User: The target is a peptidase M10 metallopeptidase domain-containing protein from Pseudomonas.

Target sequence: MRHAAWANNSASRQPLTLYLVLHNDTSHHGTQELRQDYFAWLIKDLESFTGRYVRLAFIRDVPGLTDFAYQSDDVDETYYAWKNRMDRYVIDNGLERNATTKYLLLTQNRINSKTLGASTDKSYTGIASLETFAIPAHELGHMLGGTHEAAEVI

Starting minibinder: MVKFDEETLKKIVNYVEKNFSEKRKKKLVKLLQEPLENGNKKSVDFILLFLAFAFSDGKKTTDEEDFEKSMKKAVEIAKKLVERLEQ

This is the structural model for those sequences.
């Protein structure tokens, strides 16, 4: 009845949609494991804080997307290459482009020995290592924030 | 880079006071109190970054040093934020 409650209780509140793009090197992680261990706690926080339903969608095994070469000492170049790749996929597949929809690449390894993740203050997308349970949430905190967007999302 | 310091705390308080209803302020306080009591630094960090990111500029990389510092400082600032909002 989650859909019915959504339609009935939040007519003025669009859901938060998190597209979790699973890099091919995370193939040993099940989506149930990721949902339960990495995201359940932050979904609880998000739904309570915003009053919005949170939808998770997983993208896995997509040539040209989930095989993106993310490990690099040039984090800026890597982030923008990822963003361009993600943008193309969003356009080609008619996916959402709005303030309440975010796309996060989840990777087995760090971007480099120093850097755990990357995003921007207006980003619809970012990169987060699965090295610890807190890294994806930390990047989502960055991606969901923003002066005007934070007021709208909250 | 987001810094969880006294200046950021003032900006968060001002933002919340201007934009949140009393009901929503109470919800925020309750949301922060549980992880503070339980020592759940990652939840506190997430909530504060969500609120505070508005005061930072541009692209953000998350280096390991900055990540660890963020979680430590987030707990300190969240305690002060809760105190100020409960008045």
């Amino acid at each position: 009845m989650r859909h019915a409650a959504w339609a009935n209780n939040s007519a003025s509140r669009q859901p938060l949609t998190l597209y979790l793009v699973l890099h091919n090197d995370t193939s040993h992680h099940g989506t149930q494991e990721l949902r339960q261990d990495y995201f359940a706690w932050l979904i609880k926080d998000l739904e309570s804080f915003t009053g919005r339903y949170v939808r998770l969608a997983f993208i896995r095994d997509v040539p040209g997307l989930t095989d993106f070469a993310y490990q690099s000492d040039d984090v800026d170049e890597t982030y923008y290459a990822w963003k361009n790749r993600m943008d193309r996929y969003v356009i080609d597949n008619g996916l959402e482009r709005n303030a309440t929809t975010k796309y996060l690449l989840l990777t087995q390894n760090r971007i480099n020995s120093k850097t755990l993740g990357a995003s921007t203050d207006k980003s619809y997308t970012g990169i987060a290592s699965l090295e610890t349970f807190a890294i994806p949430a930390h990047e989502l905190g960055h991606m969901l924030g923003g002066t005007h967007e934070a007021a709208e999302v909250i | 880079m987001v810094k969880f310091d006294e200046e950021t705390l003032k900006k968060i308080v001002n933002y919340v006071e201007k934009n949140f209803s009393e009901k929503r302020k109470k919800k925020l306080v309750k949301l922060l109190q549980e992880p503070l009591e339980n020592g759940n630094k990652k939840s506190v960090d997430f909530i504060l970054l969500f609120l505070a990111f508005a005061f930072s500029d541009g692209k953000k990389t998350t280096d390991e040093e900055d990540f660890e510092k963020s979680m430590k400082k987030a707990v300190e600032i969240a305690k002060k934020l809760v105190e100020r909002l409960e008045q």

All structures and changes in binding here are predictions, not measurements.

The binder's Leu49, in helix 3, has no known contacts, since the starting design cannot be placed with confidence. True or false: threonine in place of Leu49 costs predicted binding.

Expert: False; it gains predicted binding and becomes the reference. Thr49 lies against the target's Gly141 and His142. A smaller, more polar side chain probably lets the helix settle closer there.

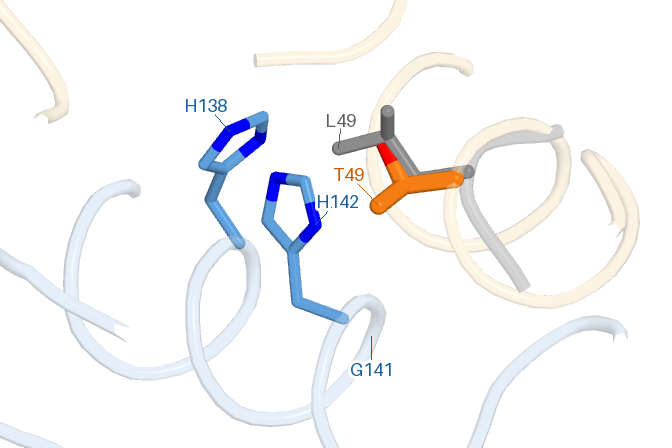
Threonine in place of Leu49, with the old side chain gray, the new one orange and the target's His138, Gly141 and His142 blue. In every panel, a dashed line is a polar contact in that particular model; the text counts only contacts that most of the models share.

User: The binder's Lys42, in the same helix, rests on the target's Trp41, Phe133 and Ala134. Does valine in its place raise, lower or preserve predicted binding?

Expert: It raises it, and valine is carried forward. Val42 touches the same hydrophobic patch, which plausibly prefers an uncharged partner. Elsewhere, the binder's Phe50 reaches the target's Leu46, while its Ser56 loses a hydrogen bond to the target's Asp121.

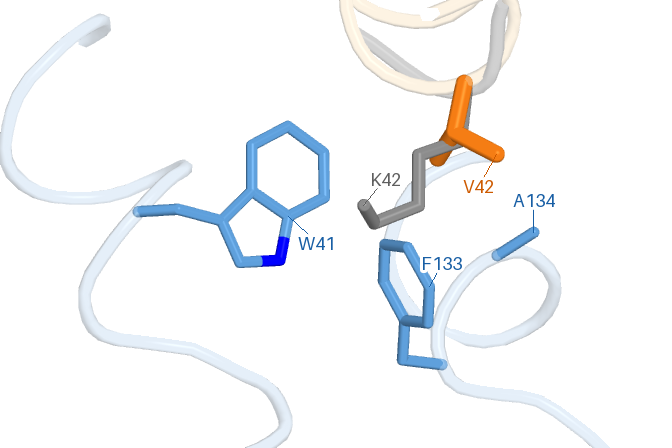
Valine in place of Lys42, beside the target's Trp41, Phe133 and Ala134.

User: That Phe50 spans the target's Leu46, Phe49, Thr50, Leu144, Gly145, Val153 and Ile154. With methionine in its place, is modelled binding tighter or looser?

Expert: Tighter, making this the reference. Met50 keeps the target's Leu46, Phe49, Leu144 and Ile154, gives up the others and adds Gly141. A flexible hydrophobic chain may fit this surface better than a rigid ring.

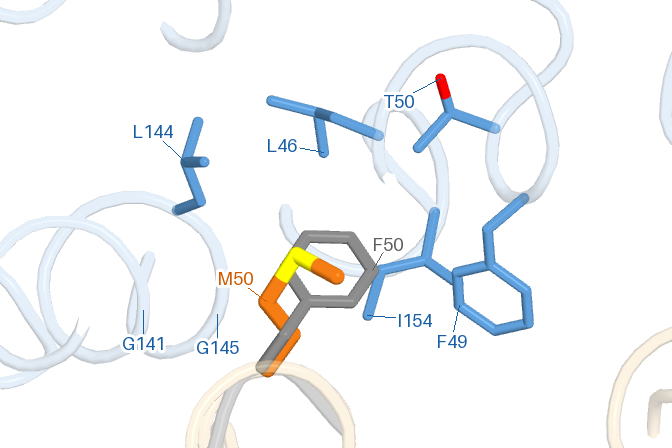
Methionine in place of Phe50, among target residues including Leu46, Phe49, Gly141 and Leu144.

User: Next door, the binder's Leu51 leans on the target's Phe49. Judge methionine in place of Leu51: does predicted binding drop?

Expert: Yes, steeply, so leucine stays. The mutant has no reliable docking position. Leucine's branched shape may matter here, though there are no new contacts to test that idea against.

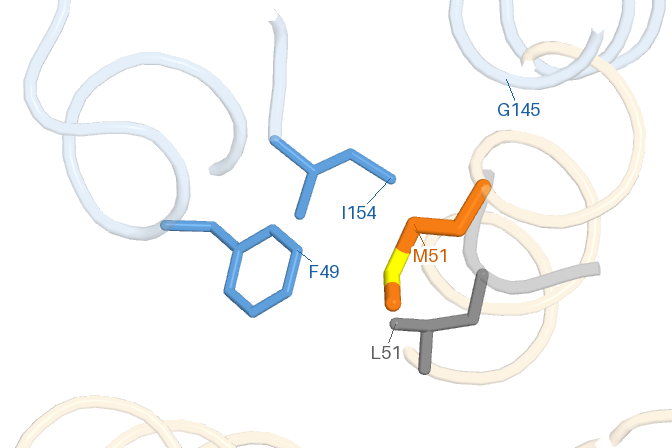
Methionine in place of Leu51, overlaid on the reference pose near the target's Phe49, Gly145 and Ile154.

User: The binder's Arg24, in helix 2, hydrogen-bonds to the backbone of the target's Ile154. I'm tempted to skip leucine in its place. Would I miss a better binder?

Expert: No, skip it; predicted binding declines sharply, and the model cannot settle on a complex. Leucine cannot make that bond, but the trouble could instead be a greasy side chain at a position suited to a polar one.

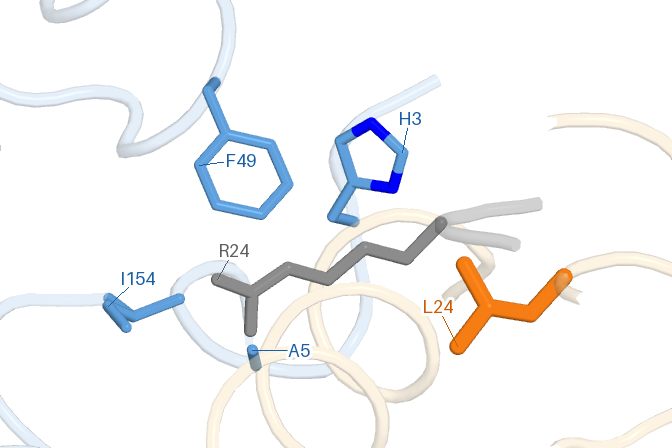
Leucine in place of Arg24, overlaid on the reference pose near the target's Phe49 and Ile154.

User: The binder's Ala54, in helix 3, just grazes the target's Gly145. True or false: tryptophan in place of Ala54 costs predicted binding.

Expert: True, so alanine remains. Trp54 finds no lasting partner on the target. Its bulk apparently adds nothing, although the contacts do not explain the loss.

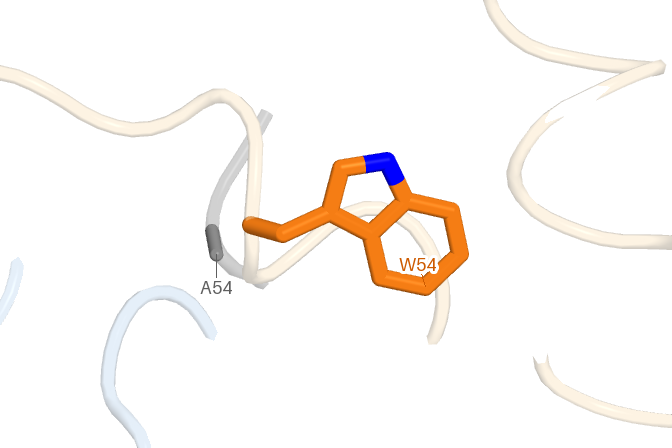
Tryptophan in place of Ala54, with no target residue near enough to draw.

User: The binder's neighboring Phe53 touches the target's Gly145 and Ile154. Indicate whether serine in its place raises, lowers or preserves predicted binding.

Expert: It raises it, and this mutant becomes the reference. Ser53 hydrogen-bonds to the target's Asp121 and His142, with a backbone hydrogen bond to Lys122. The binder's Asp57 also gains a salt bridge to that lysine, though some packing is lost elsewhere. A small hydroxyl group seems to suit this polar corner better than an aromatic ring.

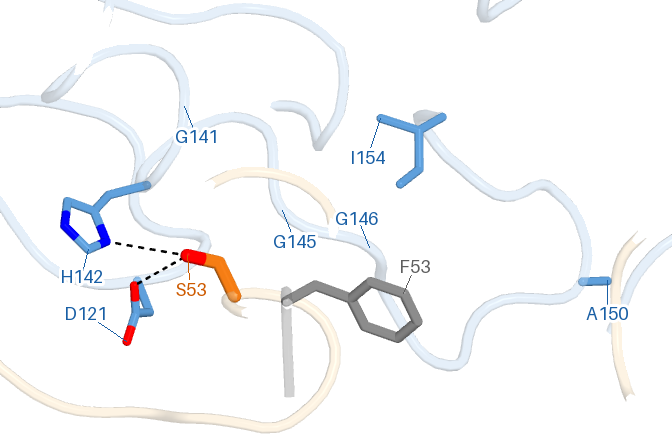
Serine in place of Phe53, with target residues including Asp121, His142, Gly145 and Ile154.

User: The binder's Arg24 now hydrogen-bonds to the backbone of the target's Phe49 and Ile154, and lies near its Arg13. Is glutamate in place of Arg24 expected to bind more tightly or more loosely?

Expert: More tightly, so glutamate is kept. Glu24 makes no persistent target contact, while the binder's Asp57 gains a backbone hydrogen bond to the target's Asp121. Arginine's bonds were evidently dispensable. The gain may come from removing repulsion with the target's Arg13 while keeping the position polar, which leucine did not.

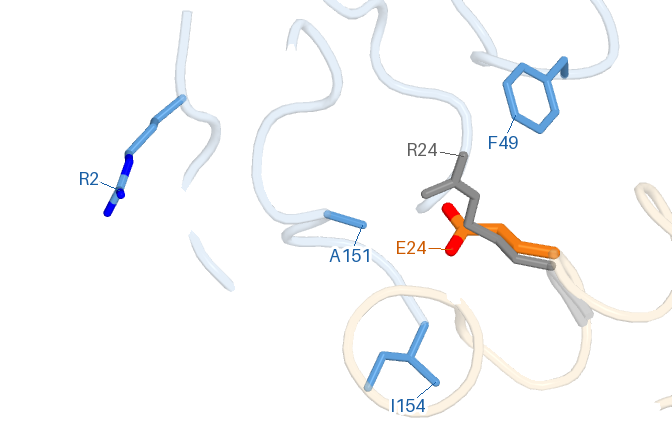
Glutamate in place of Arg24, near the target's Arg2, Phe49, Ala151 and Ile154.

User: That Asp57 sits in a binder loop, engaging the target's Asp121 and Lys122. Judge asparagine in its place: does predicted binding drop?

Expert: Yes, it drops heavily, and aspartate stays. No trustworthy pose emerges. Asparagine has a similar size but no charge, so losing the salt bridge to the target's Lys122 is a likely cause.

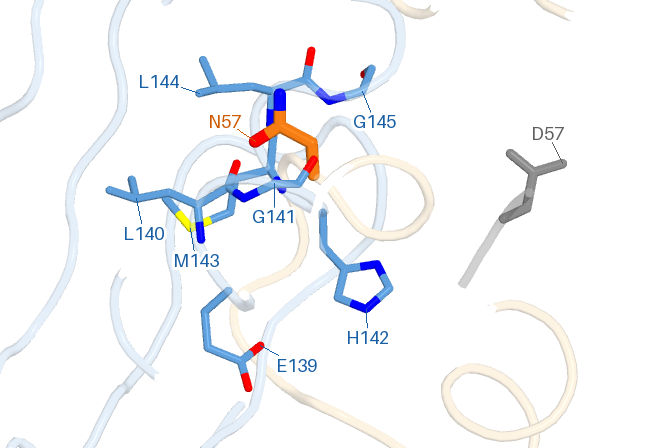
Asparagine in place of Asp57, overlaid on the reference pose by the target's Glu139 to Gly145.

User: The binder's Leu28, in helix 2, sits against the target's Phe49. If I leave out alanine in place of Leu28, do I miss a better binder?

Expert: No; predicted binding is far weaker, and the binder's placement becomes uncertain. Alanine is probably too short to cover the ring as leucine does.

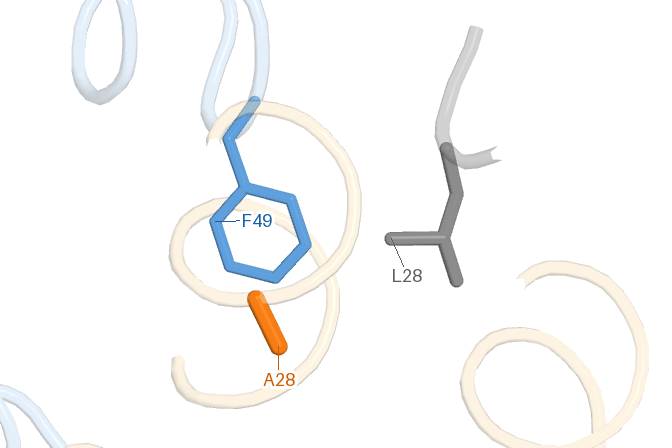
Alanine in place of Leu28, overlaid on the reference pose beside the target's Phe49.

User: Take the same binder leucine, still against the target's Phe49. True or false: phenylalanine in place of Leu28 costs predicted binding.

Expert: True, by a wide margin, so Leu28 stays. The binder shifts, and Phe28 holds no stable target contact. The binder's Phe20 leaves the target's Phe49, and its Ser53 loses the bond to the target's Asp121. With smaller and larger residues both faring badly, leucine's particular fit seems to matter.

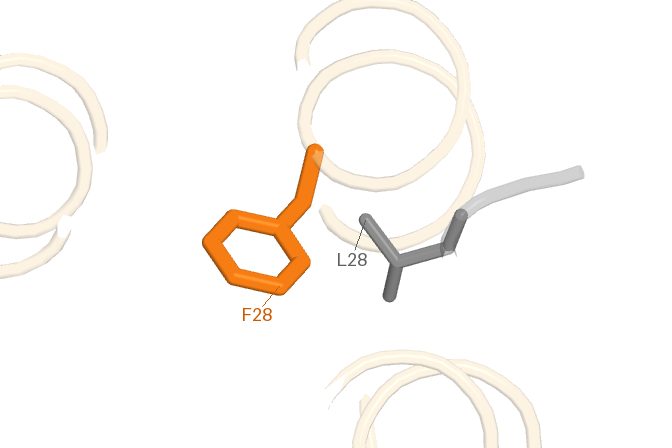
Phenylalanine in place of Leu28, with the reference overlaid on the mutant's pose and no target residue near enough to draw.

User: The binder's Glu24 has no regular partner on the target. Does phenylalanine in its place raise, lower or preserve predicted binding?

Expert: It lowers it greatly, leaving no dependable pose, and glutamate remains. Together with leucine, this suggests that the position tolerates hydrophobic residues poorly, though contacts do not show why.

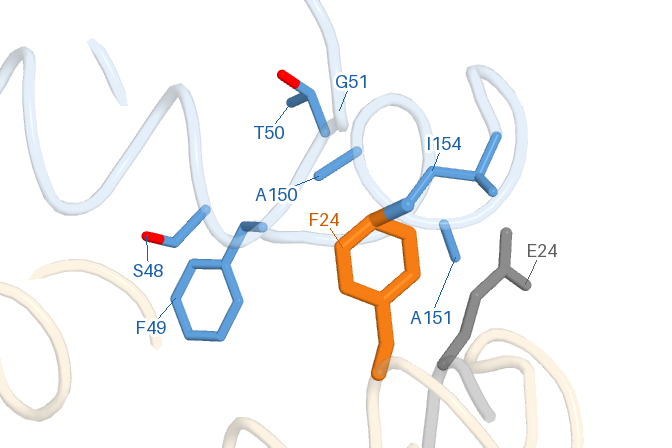
Phenylalanine in place of Glu24, near target residues including Ser48, Phe49 and Ile154.

User: In the binder's strand, Thr61 touches the target's Val75. With tryptophan in place of Thr61, is modelled binding tighter or looser?

Expert: Much looser, so threonine stays. The binder moves, and Trp61 only brushes the target's His138. The binder's Lys59 and Asp63 lose their packing against the target's Tyr79 and Lys114, respectively. The large ring probably cannot fit where this strand lies.

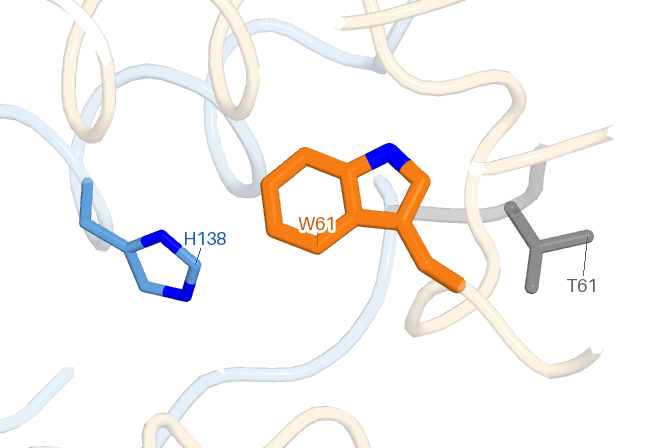
Tryptophan in place of Thr61 by the target's His138, with the reference overlaid on the mutant's pose.

User: Further along, the binder's Asp63 rests on the target's Lys114 and hydrogen-bonds to its Thr115. Judge tyrosine in place of Asp63: does predicted binding drop?

Expert: Yes, it drops, and the reference stands. Tyr63 still touches the target's Lys114, but the hydrogen bond is gone, and the binder's Thr61 leaves the target's Val75. A short hydrogen-bond acceptor likely holds the strand in position better.

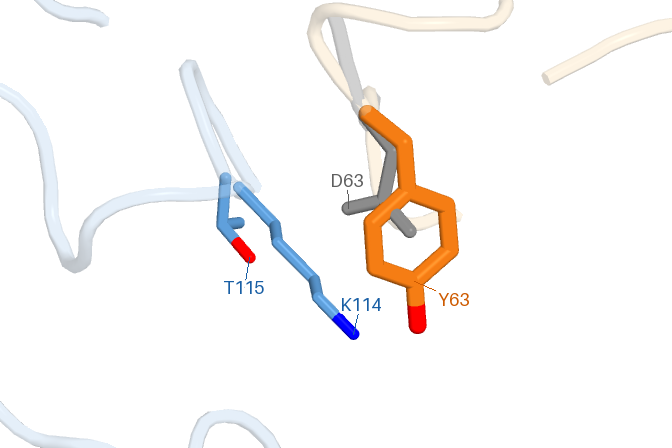
Tyrosine in place of Asp63, beside the target's Lys114 and Thr115.

User: The binder's Ser43, in helix 3, touches the target's Trp41 and hydrogen-bonds to its Asp45. I'm tempted to omit alanine in its place. Would I miss a better binder?

Expert: No, it is predicted to bind about the same, and serine is retained. Ala43 keeps the contact with the target's Trp41 without the hydrogen bond, which therefore seems to contribute little.

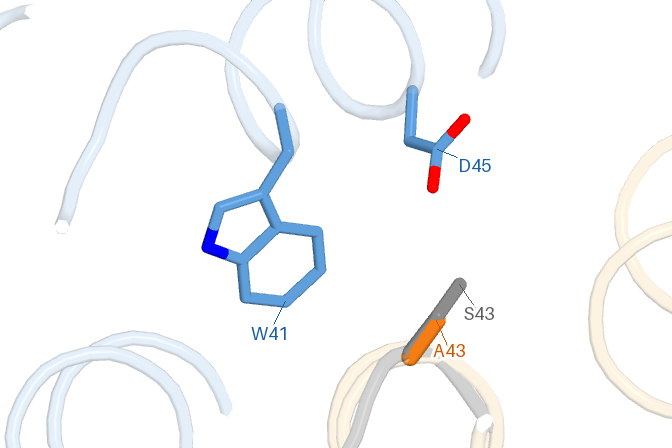
Alanine in place of Ser43, beside the target's Trp41 and Asp45.

User: The binder's Met50 nestles among the target's Leu46, Phe49, Gly141 and Leu144. True or false: aspartate in place of Met50 costs predicted binding.

Expert: True, a great deal, so methionine stays. Asp50 hydrogen-bonds to the target's His148 and Gly145 backbone and still touches Phe49, but leaves both leucines. New polar bonds apparently cannot repay the lost hydrophobic packing.

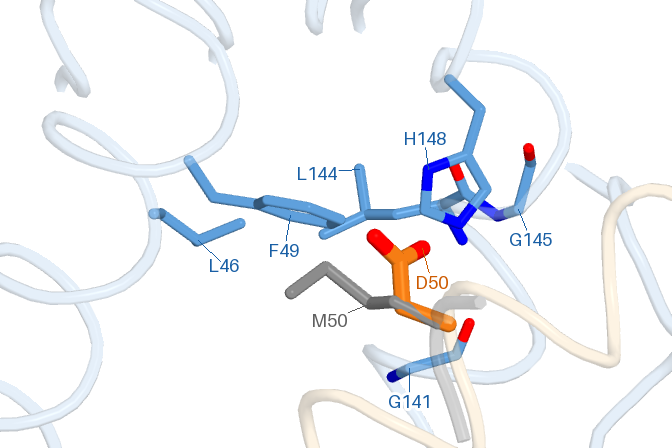
Aspartate in place of Met50, among target residues including Leu46, Phe49, Gly145 and His148.

User: The binder's Phe46, in helix 3, contacts the target's Trp41, Leu42, Leu46, Ala137, Leu140, Gly141 and Leu144. Indicate whether methionine in its place raises, lowers or preserves predicted binding.

Expert: It lowers it substantially, and phenylalanine stays. Met46 reaches only the target's Leu42, Leu46 and Ala137. Unlike the site around binder position 50, this pocket seems to need a broad ring to fill it.

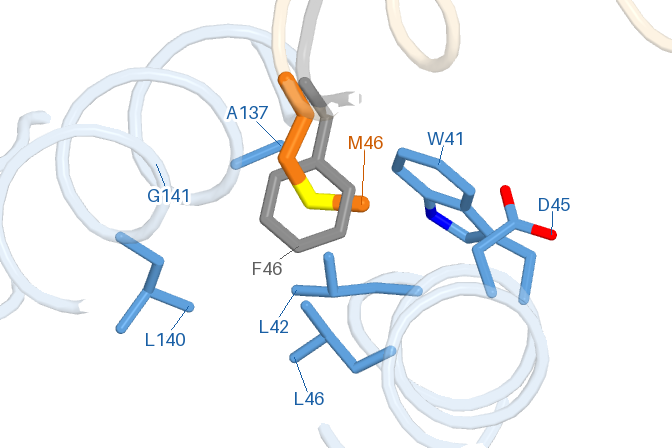
Methionine in place of Phe46, among target residues including Trp41, Leu42, Leu46, Ala137 and Leu140.

User: Which design is best overall, and what does this target want?

Expert: The best carries glutamate in place of Arg24, valine in place of Lys42, threonine in place of Leu49, methionine in place of Phe50 and serine in place of Phe53. It is predicted to bind far better than the start, with a confidently modelled interface.

Its sequence: MVKFDEETLKKIVNYVEKNFSEKEKKKLVKLLQEPLENGNKVSVDFILTMLASAFSDGKKTTDEEDFEKSMKKAVEIAKKLVERLEQ

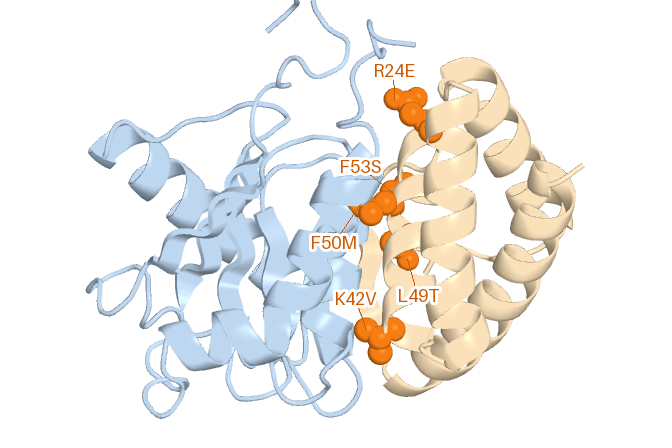
The final complex, with the target pale blue, the binder pale orange and the changed side chains as orange spheres.

The predictions favor a hydrophobic core built on the binder's helix 3: valine at 42 against the target's Trp41 and Phe133, phenylalanine at 46 in the leucine-lined pocket, and flexible methionine at 50. The binder's Leu28 and Leu51 flank the target's Phe49 and are best left as leucines.

Beside that core, they favor small polar residues at binder positions 49 and 53, by the target's His142, and a negative charge at 57 for the target's Lys122. The binder's strand does best with compact Thr61 and Asp63, position 24 prefers glutamate, and 43 accepts serine or alanine.

They disfavor bulky aromatics at binder positions 28, 53, 54, 61 and 63, hydrophobic residues at 24, aspartate at 50, and giving up either the ring at 46 or the charge at 57.